# Redesigning an antibody Fv against a bacterial NIPSNAP family protein

The target, a bacterial NIPSNAP family protein: MITCVIEYDIDPFQIQEFTRYAQAWPTIIERCGGDLTGYYVPHEGATTHGLALINFPSLAAYEQYRQALRQDPDAQKNIEFSRQTRCIRKECRSFLRRV

The starting Fv, with heavy chain (HC) and light chain (LC) each numbered sequentially: VH: DVQLQESGPSLVKPSQTLSLTCSVTGDSISRGLWSWIRKFPGNRLEYMGYVGMGGRTRYNPSLKSRISITRDTSKNQYYLDLNSVTTEDTATYYCANDGRIYWGQGTLVTVSA VL: DIVLTQSPATLSVTPGNSVSLSCRASQSIYDVLHWYQQKSHESPRLLIKYADDLLSGIPSRFRGRGRGTRFRLSINSVETEDFGMYFCQQVAQRILTFGGGTKLEIK

Backbone model:
Amino acid sequence: MITCVIEYDIDPFQIQEFTRYAQAWPTIIERCGGDLTGYYVPHEGATTHGLALINFPSLAAYEQYRQALRQDPDAQKNIEFSRQTRCIRKECRSFLRRV
Amino acid sequence: DVQLQESGPSLVKPSQTLSLTCSVTGDSISRGLWSWIRKFPGNRLEYMGYVGMGGRTRYNPSLKSRISITRDTSKNQYYLDLNSVTTEDTATYYCANDGRIYWGQGTLVTVSA
Amino acid sequence: DIVLTQSPATLSVTPGNSVSLSCRASQSIYDVLHWYQQKSHESPRLLIKYADDLLSGIPSRFRGRGRGTRFRLSINSVETEDFGMYFCQQVAQRILTFGGGTKLEIK
Repeated sequence: MITCVIEYDIDPFQIQEFTRYAQAWPTIIERCGGDLTGYYVPHEGATTHGLALINFPSLAAYEQYRQALRQDPDAQKNIEFSRQTRCIRKECRSFLRRV
Repeated sequence: DVQLQESGPSLVKPSQTLSLTCSVTGDSISRGLWSWIRKFPGNRLEYMGYVGMGGRTRYNPSLKSRISITRDTSKNQYYLDLNSVTTEDTATYYCANDGRIYWGQGTLVTVSA
Repeated sequence: DIVLTQSPATLSVTPGNSVSLSCRASQSIYDVLHWYQQKSHESPRLLIKYADDLLSGIPSRFRGRGRGTRFRLSINSVETEDFGMYFCQQVAQRILTFGGGTKLEIK
């Protein structure tokens, strides 16, 4: 089992838009094959950092998930929302194994 | 077009298990989320839970100790089991796809002695 | 848990008049809320996604608006086919919740 860790650098003037982006993802992620641990938005401290943790049995499963997202109208609409609002300044994606 | 059809008994005795089948045509249940939703007398809707890829489930916490949703991809069917029912479980039960665009017609299940 | 409160519980209207139905969320969900119609002896029908996105095939007399915790569904010039139940639904969590519903009935 591997975990996809997505770290976000969020535009500080677009935190509400990032929160909406994050709120729209959970059911979309799961119907496309991702096992979402959680989607996290700023609360206290570092006010521009977001985090998502999504588990997959393998990188092959992750690839299938990415293909499903490309074909999902709600996923594409949510991605377009992030592009139009520019709420995400930078996104870093890592694939980790639990020990 | 996707079609969903509920089937199962219309009468269940208290303390027994309520068991329903949703038969799906026009799409494969191996992908997506496949849900059960019920409507009580008085028109309140409750989202019960879903089964998704790999057979992974998520249940409404109010039902977690009593509910099981399973699937059989070879038959393109998914199932609801609700244990230890009471008269308060009397409702119309719907199956629905992951967008809730396609719903079954609903089946009334009455729980009474 | 996100609780959705719909008001009024029942709304009586003469066909041709306009109505507005209310849905309030117990916490902010931005626009991640859907609206359903359910006529007697039918399954629920999705009308509006994300507070204001009208689905294809739904008459333009239906309109959604709102953001945060307060949402409204408007029906301009109600037609006889519009009578029935209306539900809001939050989709900001993996276990979805519905409002208690508003019954739209003929006056």

Every structure and outcome here is a model's prediction, not a laboratory measurement.

## CDR-H2 and the light-chain contacts

Q: HC Gly54, in CDR-H2, makes no steady target contact. Is G54Y predicted to damage the interface?

A: No, it should benefit binding, and this variant becomes the parent. Tyr54 rests against target Pro57. Aromatic rings pair well with proline, which may explain the gain in this setting.

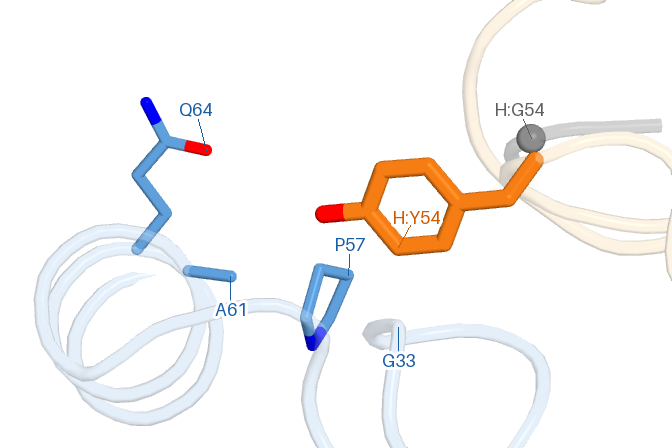
HC G54Y near target Pro57 and Ala61, with the old residue gray, the new one orange and the target blue. Throughout, dashed lines are the polar contacts of just the one model drawn; the text goes by what most predictions agree on, which may be fewer bonds.

Q: LC Tyr50, in CDR-L2, lies against target Asp74. Would Y50H be expected to raise or lower binding?

A: Lower it, most likely. His50 only grazes target Arg20 and Asp74, so the smaller ring probably fills this space less well.

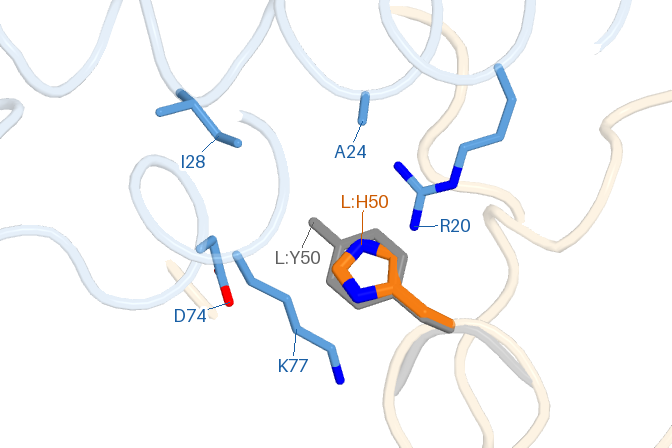
LC Y50H near target Arg20, Asp74 and Lys77.

Q: HC Tyr54 contacts target Pro57, while LC Val32 brushes target Arg20, Gln23 and Ala24. Do HC Y54N and LC V32T make a better predicted binder?

A: No, a far worse one. Asn54 has no steady contact, Thr32 misses Ala24, and HC Arg56 loses its hydrogen bond to target Gly33. LC Tyr30 and Tyr50 gain contacts, apparently to little effect. Both changes reduce nonpolar surface, but neither can be blamed individually.

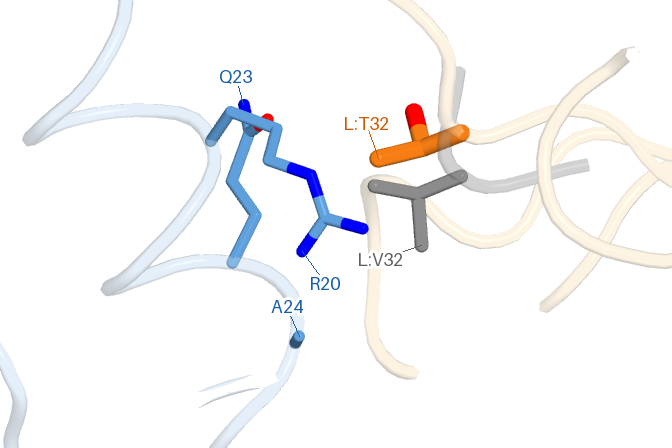
LC V32T beside target Arg20, Gln23 and Ala24.

## Around target Glu30, Arg31 and Gly33

Q: HC Leu33 covers target Thr27, Glu30 and Arg31, and HC Asp98 forms a salt bridge with Arg31. With HC L33R and D98S, is modelled binding tighter or looser?

A: Looser. Arg33 keeps those neighbors and adds a salt bridge to Glu30, while Ser98 touches Arg31 without one. Adding a positive charge and removing a negative one near Arg31 may cost more than the new pairing returns.

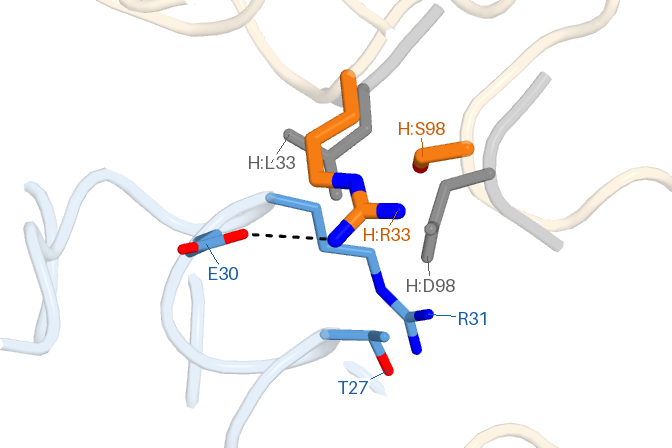
HC L33R and D98S with target Thr27, Glu30 and Arg31.

Q: HC Arg56 contacts target Asp35 and hydrogen-bonds to the target Gly33 backbone. LC Val32 skims target Arg20, Gln23 and Ala24, and LC Tyr50 meets target Asp74. Do HC R56N, LC V32A and LC Y50F weaken predicted binding?

A: Yes, greatly. Asn56 and Ala32 make no steady contact, and Phe50 hardly reaches Arg20 or Asp74. Trimming three side chains probably loosens both chains' hold, though their shares are unknown.

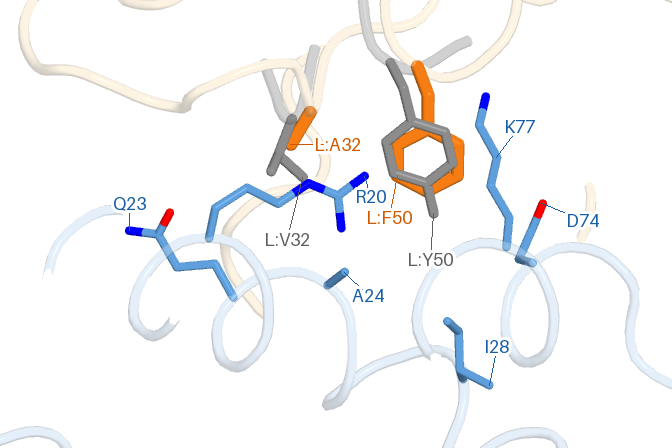
LC Y50F and V32A near target Arg20, Gln23, Ala24 and Asp74.

Q: HC Met53 sits against target Gly33. Is M53Q tolerated without loss of predicted affinity?

A: Yes, with affinity about unchanged, so the parent stays. Gln53 makes the same contact, suggesting that methionine's hydrophobicity matters little here.

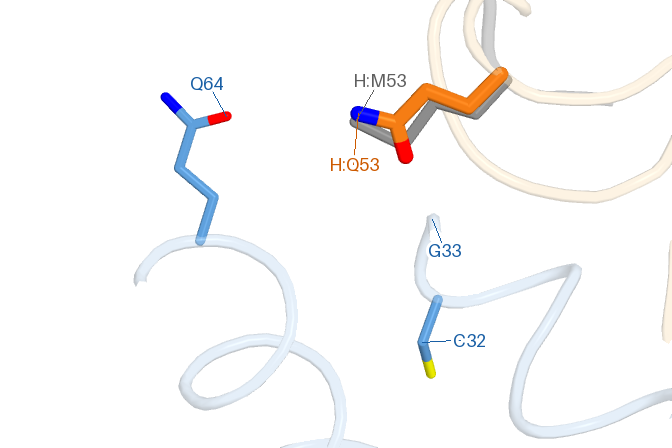
HC M53Q beside target Cys32 and Gly33.

Q: Neither HC Gly52 nor LC Leu96, in CDR-L3, steadily touches the target. Are HC G52A and LC L96P predicted to harm the interface?

A: No, binding likely benefits, and both carry forward. Pro96 meets target Thr27, and Ala52 grazes target Glu30. LC Val32 settles against target Gln23 and Ala24, and HC Arg56 hydrogen-bonds to the target Gly34 backbone, although LC Arg94 loses its Glu30 salt bridge. Both changes restrict backbone motion, so either might steady its loop.

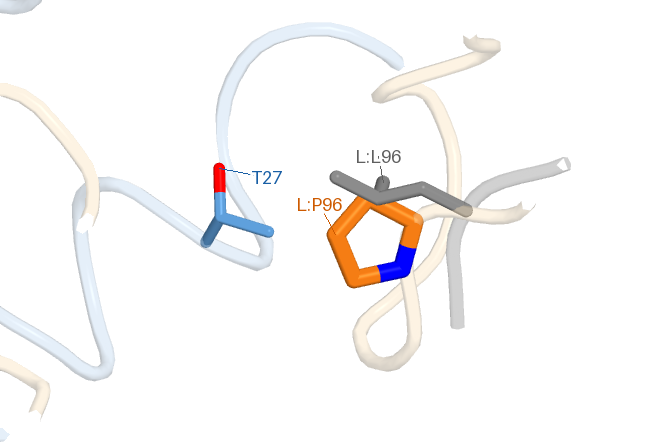
LC L96P next to target Thr27.

## HC position 56 and target Asp35

Q: HC Arg56 lies along target Asp35 and hydrogen-bonds to the target Gly34 backbone. Relative to the parent, should R56Y raise or lower binding?

A: Lower it, by the prediction. Tyr56 still touches Asp35 but loses the hydrogen bond, and light-chain contacts shift. A neutral ring probably suits this acidic spot less than a flexible, positive side chain.

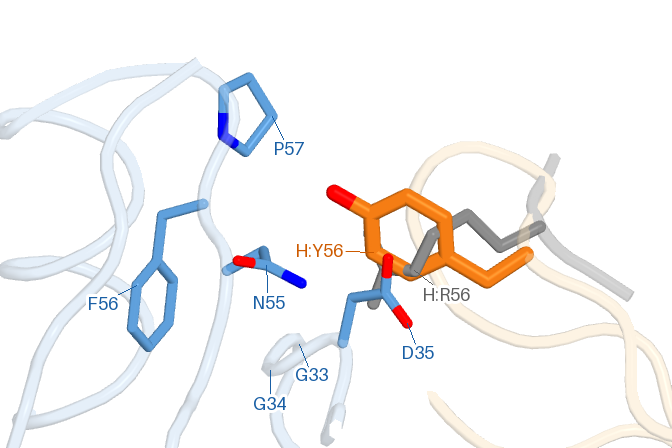
HC R56Y near target Gly33, Gly34 and Asp35.

Q: Starting from that same HC Arg56, with its Gly34 and Asp35 contacts, does R56K make a better predicted binder?

A: No, it is much the same, and arginine stays. Lys56 gives up the backbone hydrogen bond but forms a salt bridge with Asp35. Since tyrosine loses that bond too and fares worse, positive charge looks like the important feature.

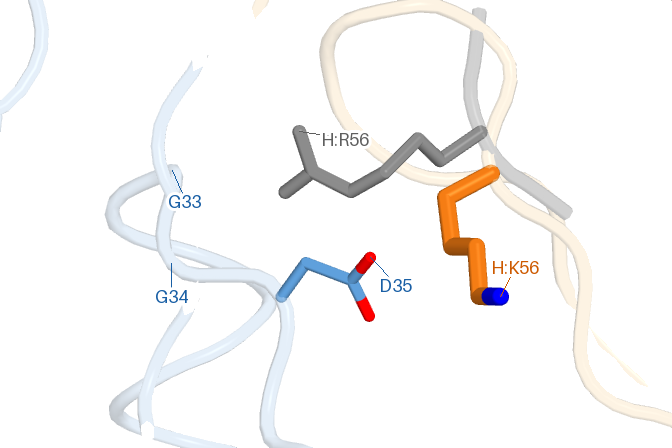
HC R56K with target Gly33, Gly34 and Asp35.

## CDR-L1 and CDR-L3

Q: LC Tyr30 leans on target Gln16 and Arg20. Is the Y30F variant expected to bind more tightly or more loosely?

A: Neither; it should bind about as well, and the parent stays. Phe30 keeps both contacts and adds target Thr19 and Gln23, while some contacts elsewhere fade. The hydroxyl appears dispensable.

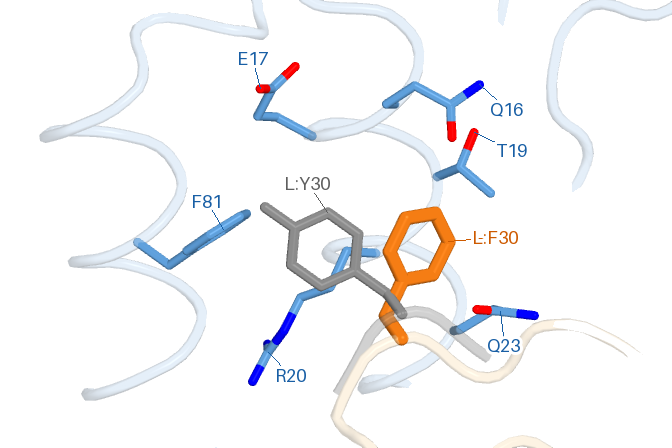
LC Y30F among target Gln16, Thr19, Arg20 and Gln23.

Q: HC Met53 touches target Gly33, and LC Tyr30 touches target Gln16 and Arg20. LC Arg94 contacts target Glu30 and Leu36, hydrogen-bonding to the latter's backbone. Do HC M53P, LC Y30S and LC R94K weaken modelled binding?

A: No, they strengthen it, and all three enter the parent. Pro53 reaches target Arg31 as well as Gly33. Ser30 stays against Arg20 and hydrogen-bonds to Gln23, while Lys94 keeps the Glu30 contact and the Leu36 hydrogen bond. A stiffer CDR-H2 or the new polar contact could be responsible, but no change is isolated.

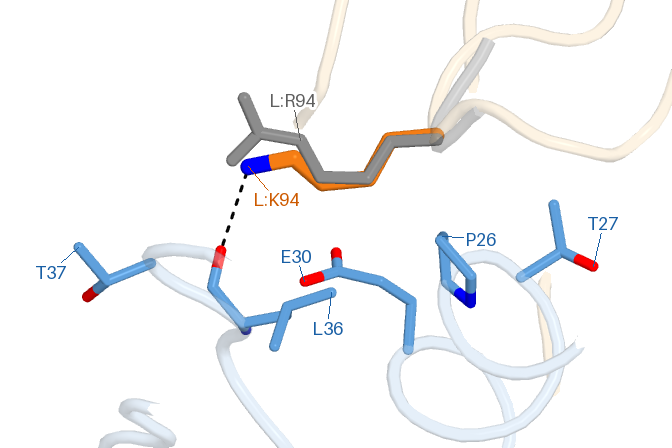
LC R94K near target Glu30 and Leu36.

Q: LC Ser30 engages target Arg20 and Gln23, LC Asp31 forms a salt bridge with Arg20, and LC Lys94 meets target Glu30 and Leu36. Are LC S30Y, D31V and K94R tolerated without loss of predicted affinity?

A: No, it falls sharply. Tyr30 contacts Arg20 and target Phe81 but lacks the Gln23 hydrogen bond, Arg94 keeps the Leu36 bond, and Val31 has no steady contact. Two changes merely restore earlier residues, so the lost Arg20 salt bridge is the main suspect, though it is not tested alone.

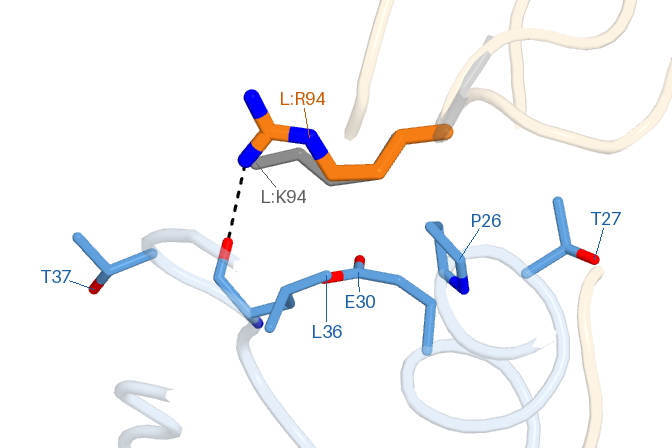
LC K94R near target Glu30 and Leu36.

## The heavy-chain loops and CDR-L2

Q: HC Tyr54 now rests on target Pro57 and Ala61. Does Y54G damage the predicted interface?

A: No, binding likely holds, and the parent keeps its tyrosine. Gly54 makes no steady contact, so the contacts do not explain this. Perhaps the ring matters less with HC Ala52 and Pro53 beside it.

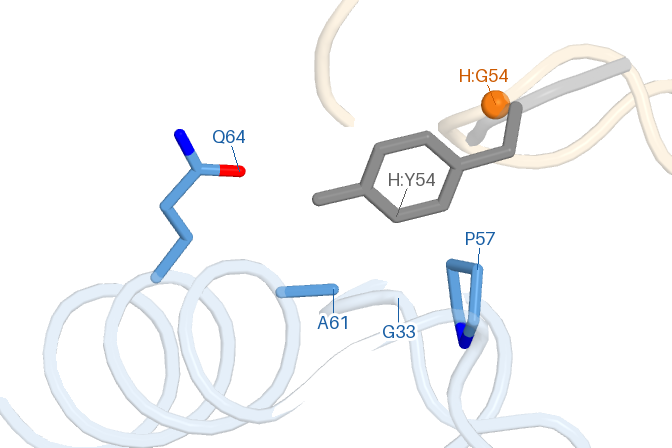
HC Y54G near target Pro57 and Ala61.

Q: HC Leu33 contacts target Glu30 and Arg31, LC Ile29 brushes target Gln23, and LC Asp53 pairs with target Lys77. Would HC L33V, LC I29L and LC D53E be expected to raise or lower binding?

A: Neither, most likely, and the parent stays. Each conservative replacement keeps its predecessor's contacts. Salt bridges to target Glu30 and Asp35 pass from HC Arg58 to LC Lys94, which may be an even trade.

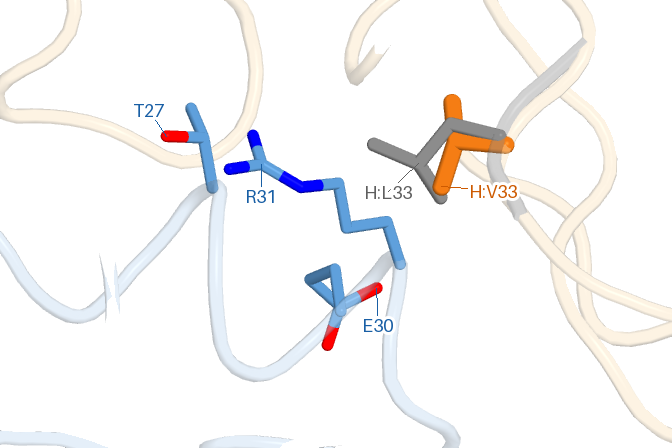
HC L33V with target Thr27, Glu30 and Arg31.

Q: HC Gly32 shares a backbone hydrogen bond with target Arg31. HC Arg56 forms salt bridges with target Glu30 and Asp35 and bonds to the target Gly34 backbone, while LC Tyr50 meets target Asp74. Do HC G32Y, HC R56Y and LC Y50H make a better predicted binder?

A: No, a much worse one. Tyr32 only skims Arg31, Tyr56 keeps just its Asp35 contact, and His50 hardly touches Arg20 or Asp74. The latter two changes each hurt alone in earlier parents, and losing the Gly32 bond may add to the damage.

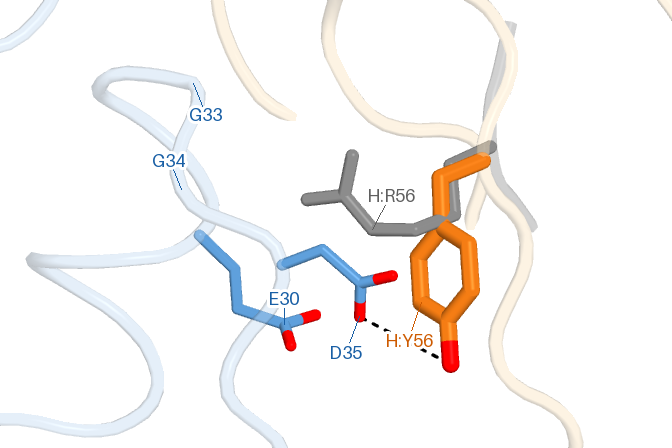
HC R56Y near target Glu30, Gly34 and Asp35.

## What this target wants

The best design carries HC G52A, M53P and G54Y with LC Y30S, R94K and L96P. It is predicted to bind far better than the start, through a confidently modelled interface.

Its sequence: VH: DVQLQESGPSLVKPSQTLSLTCSVTGDSISRGLWSWIRKFPGNRLEYMGYVAPYGRTRYNPSLKSRISITRDTSKNQYYLDLNSVTTEDTATYYCANDGRIYWGQGTLVTVSA VL: DIVLTQSPATLSVTPGNSVSLSCRASQSISDVLHWYQQKSHESPRLLIKYADDLLSGIPSRFRGRGRGTRFRLSINSVETEDFGMYFCQQVAQKIPTFGGGTKLEIK

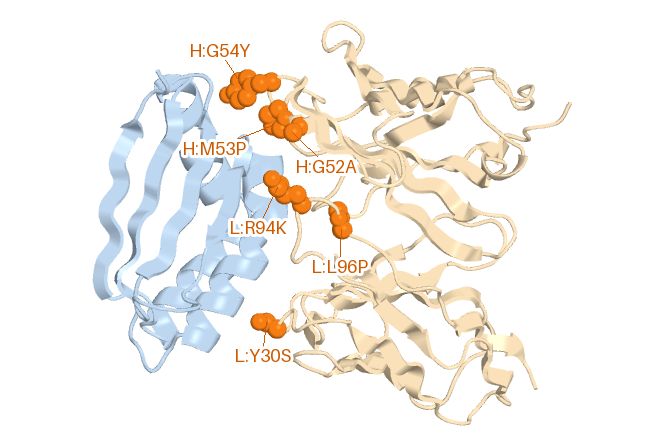
The final complex, with the target pale blue, the binder pale orange and the changed side chains as orange spheres.

The predictions favor matching the target's charges. Its Glu30 and Asp35 suit arginine or lysine at HC 56, supported by HC Arg58, HC Tyr50 and LC Lys94. Its Arg20 pairs with LC Asp31, its Lys77 with either acid at LC 53, and its Asp74 with LC Lys49 and Tyr50.

Around those pairs, the favored design has compact side chains: HC Ala52 and Pro53, LC Pro96 and Val32, and a small hydrogen-bonding serine at LC 30. HC 33 accepts leucine or valine, while HC Tyr54 helps early but is dispensable in the final setting.

The clearest things to avoid are tyrosine at HC 56 and histidine at LC 50. On evidence from combined changes only, the predictions also discourage replacing LC Asp31, LC Val32 or HC Gly32, and adding positive charge near target Arg31.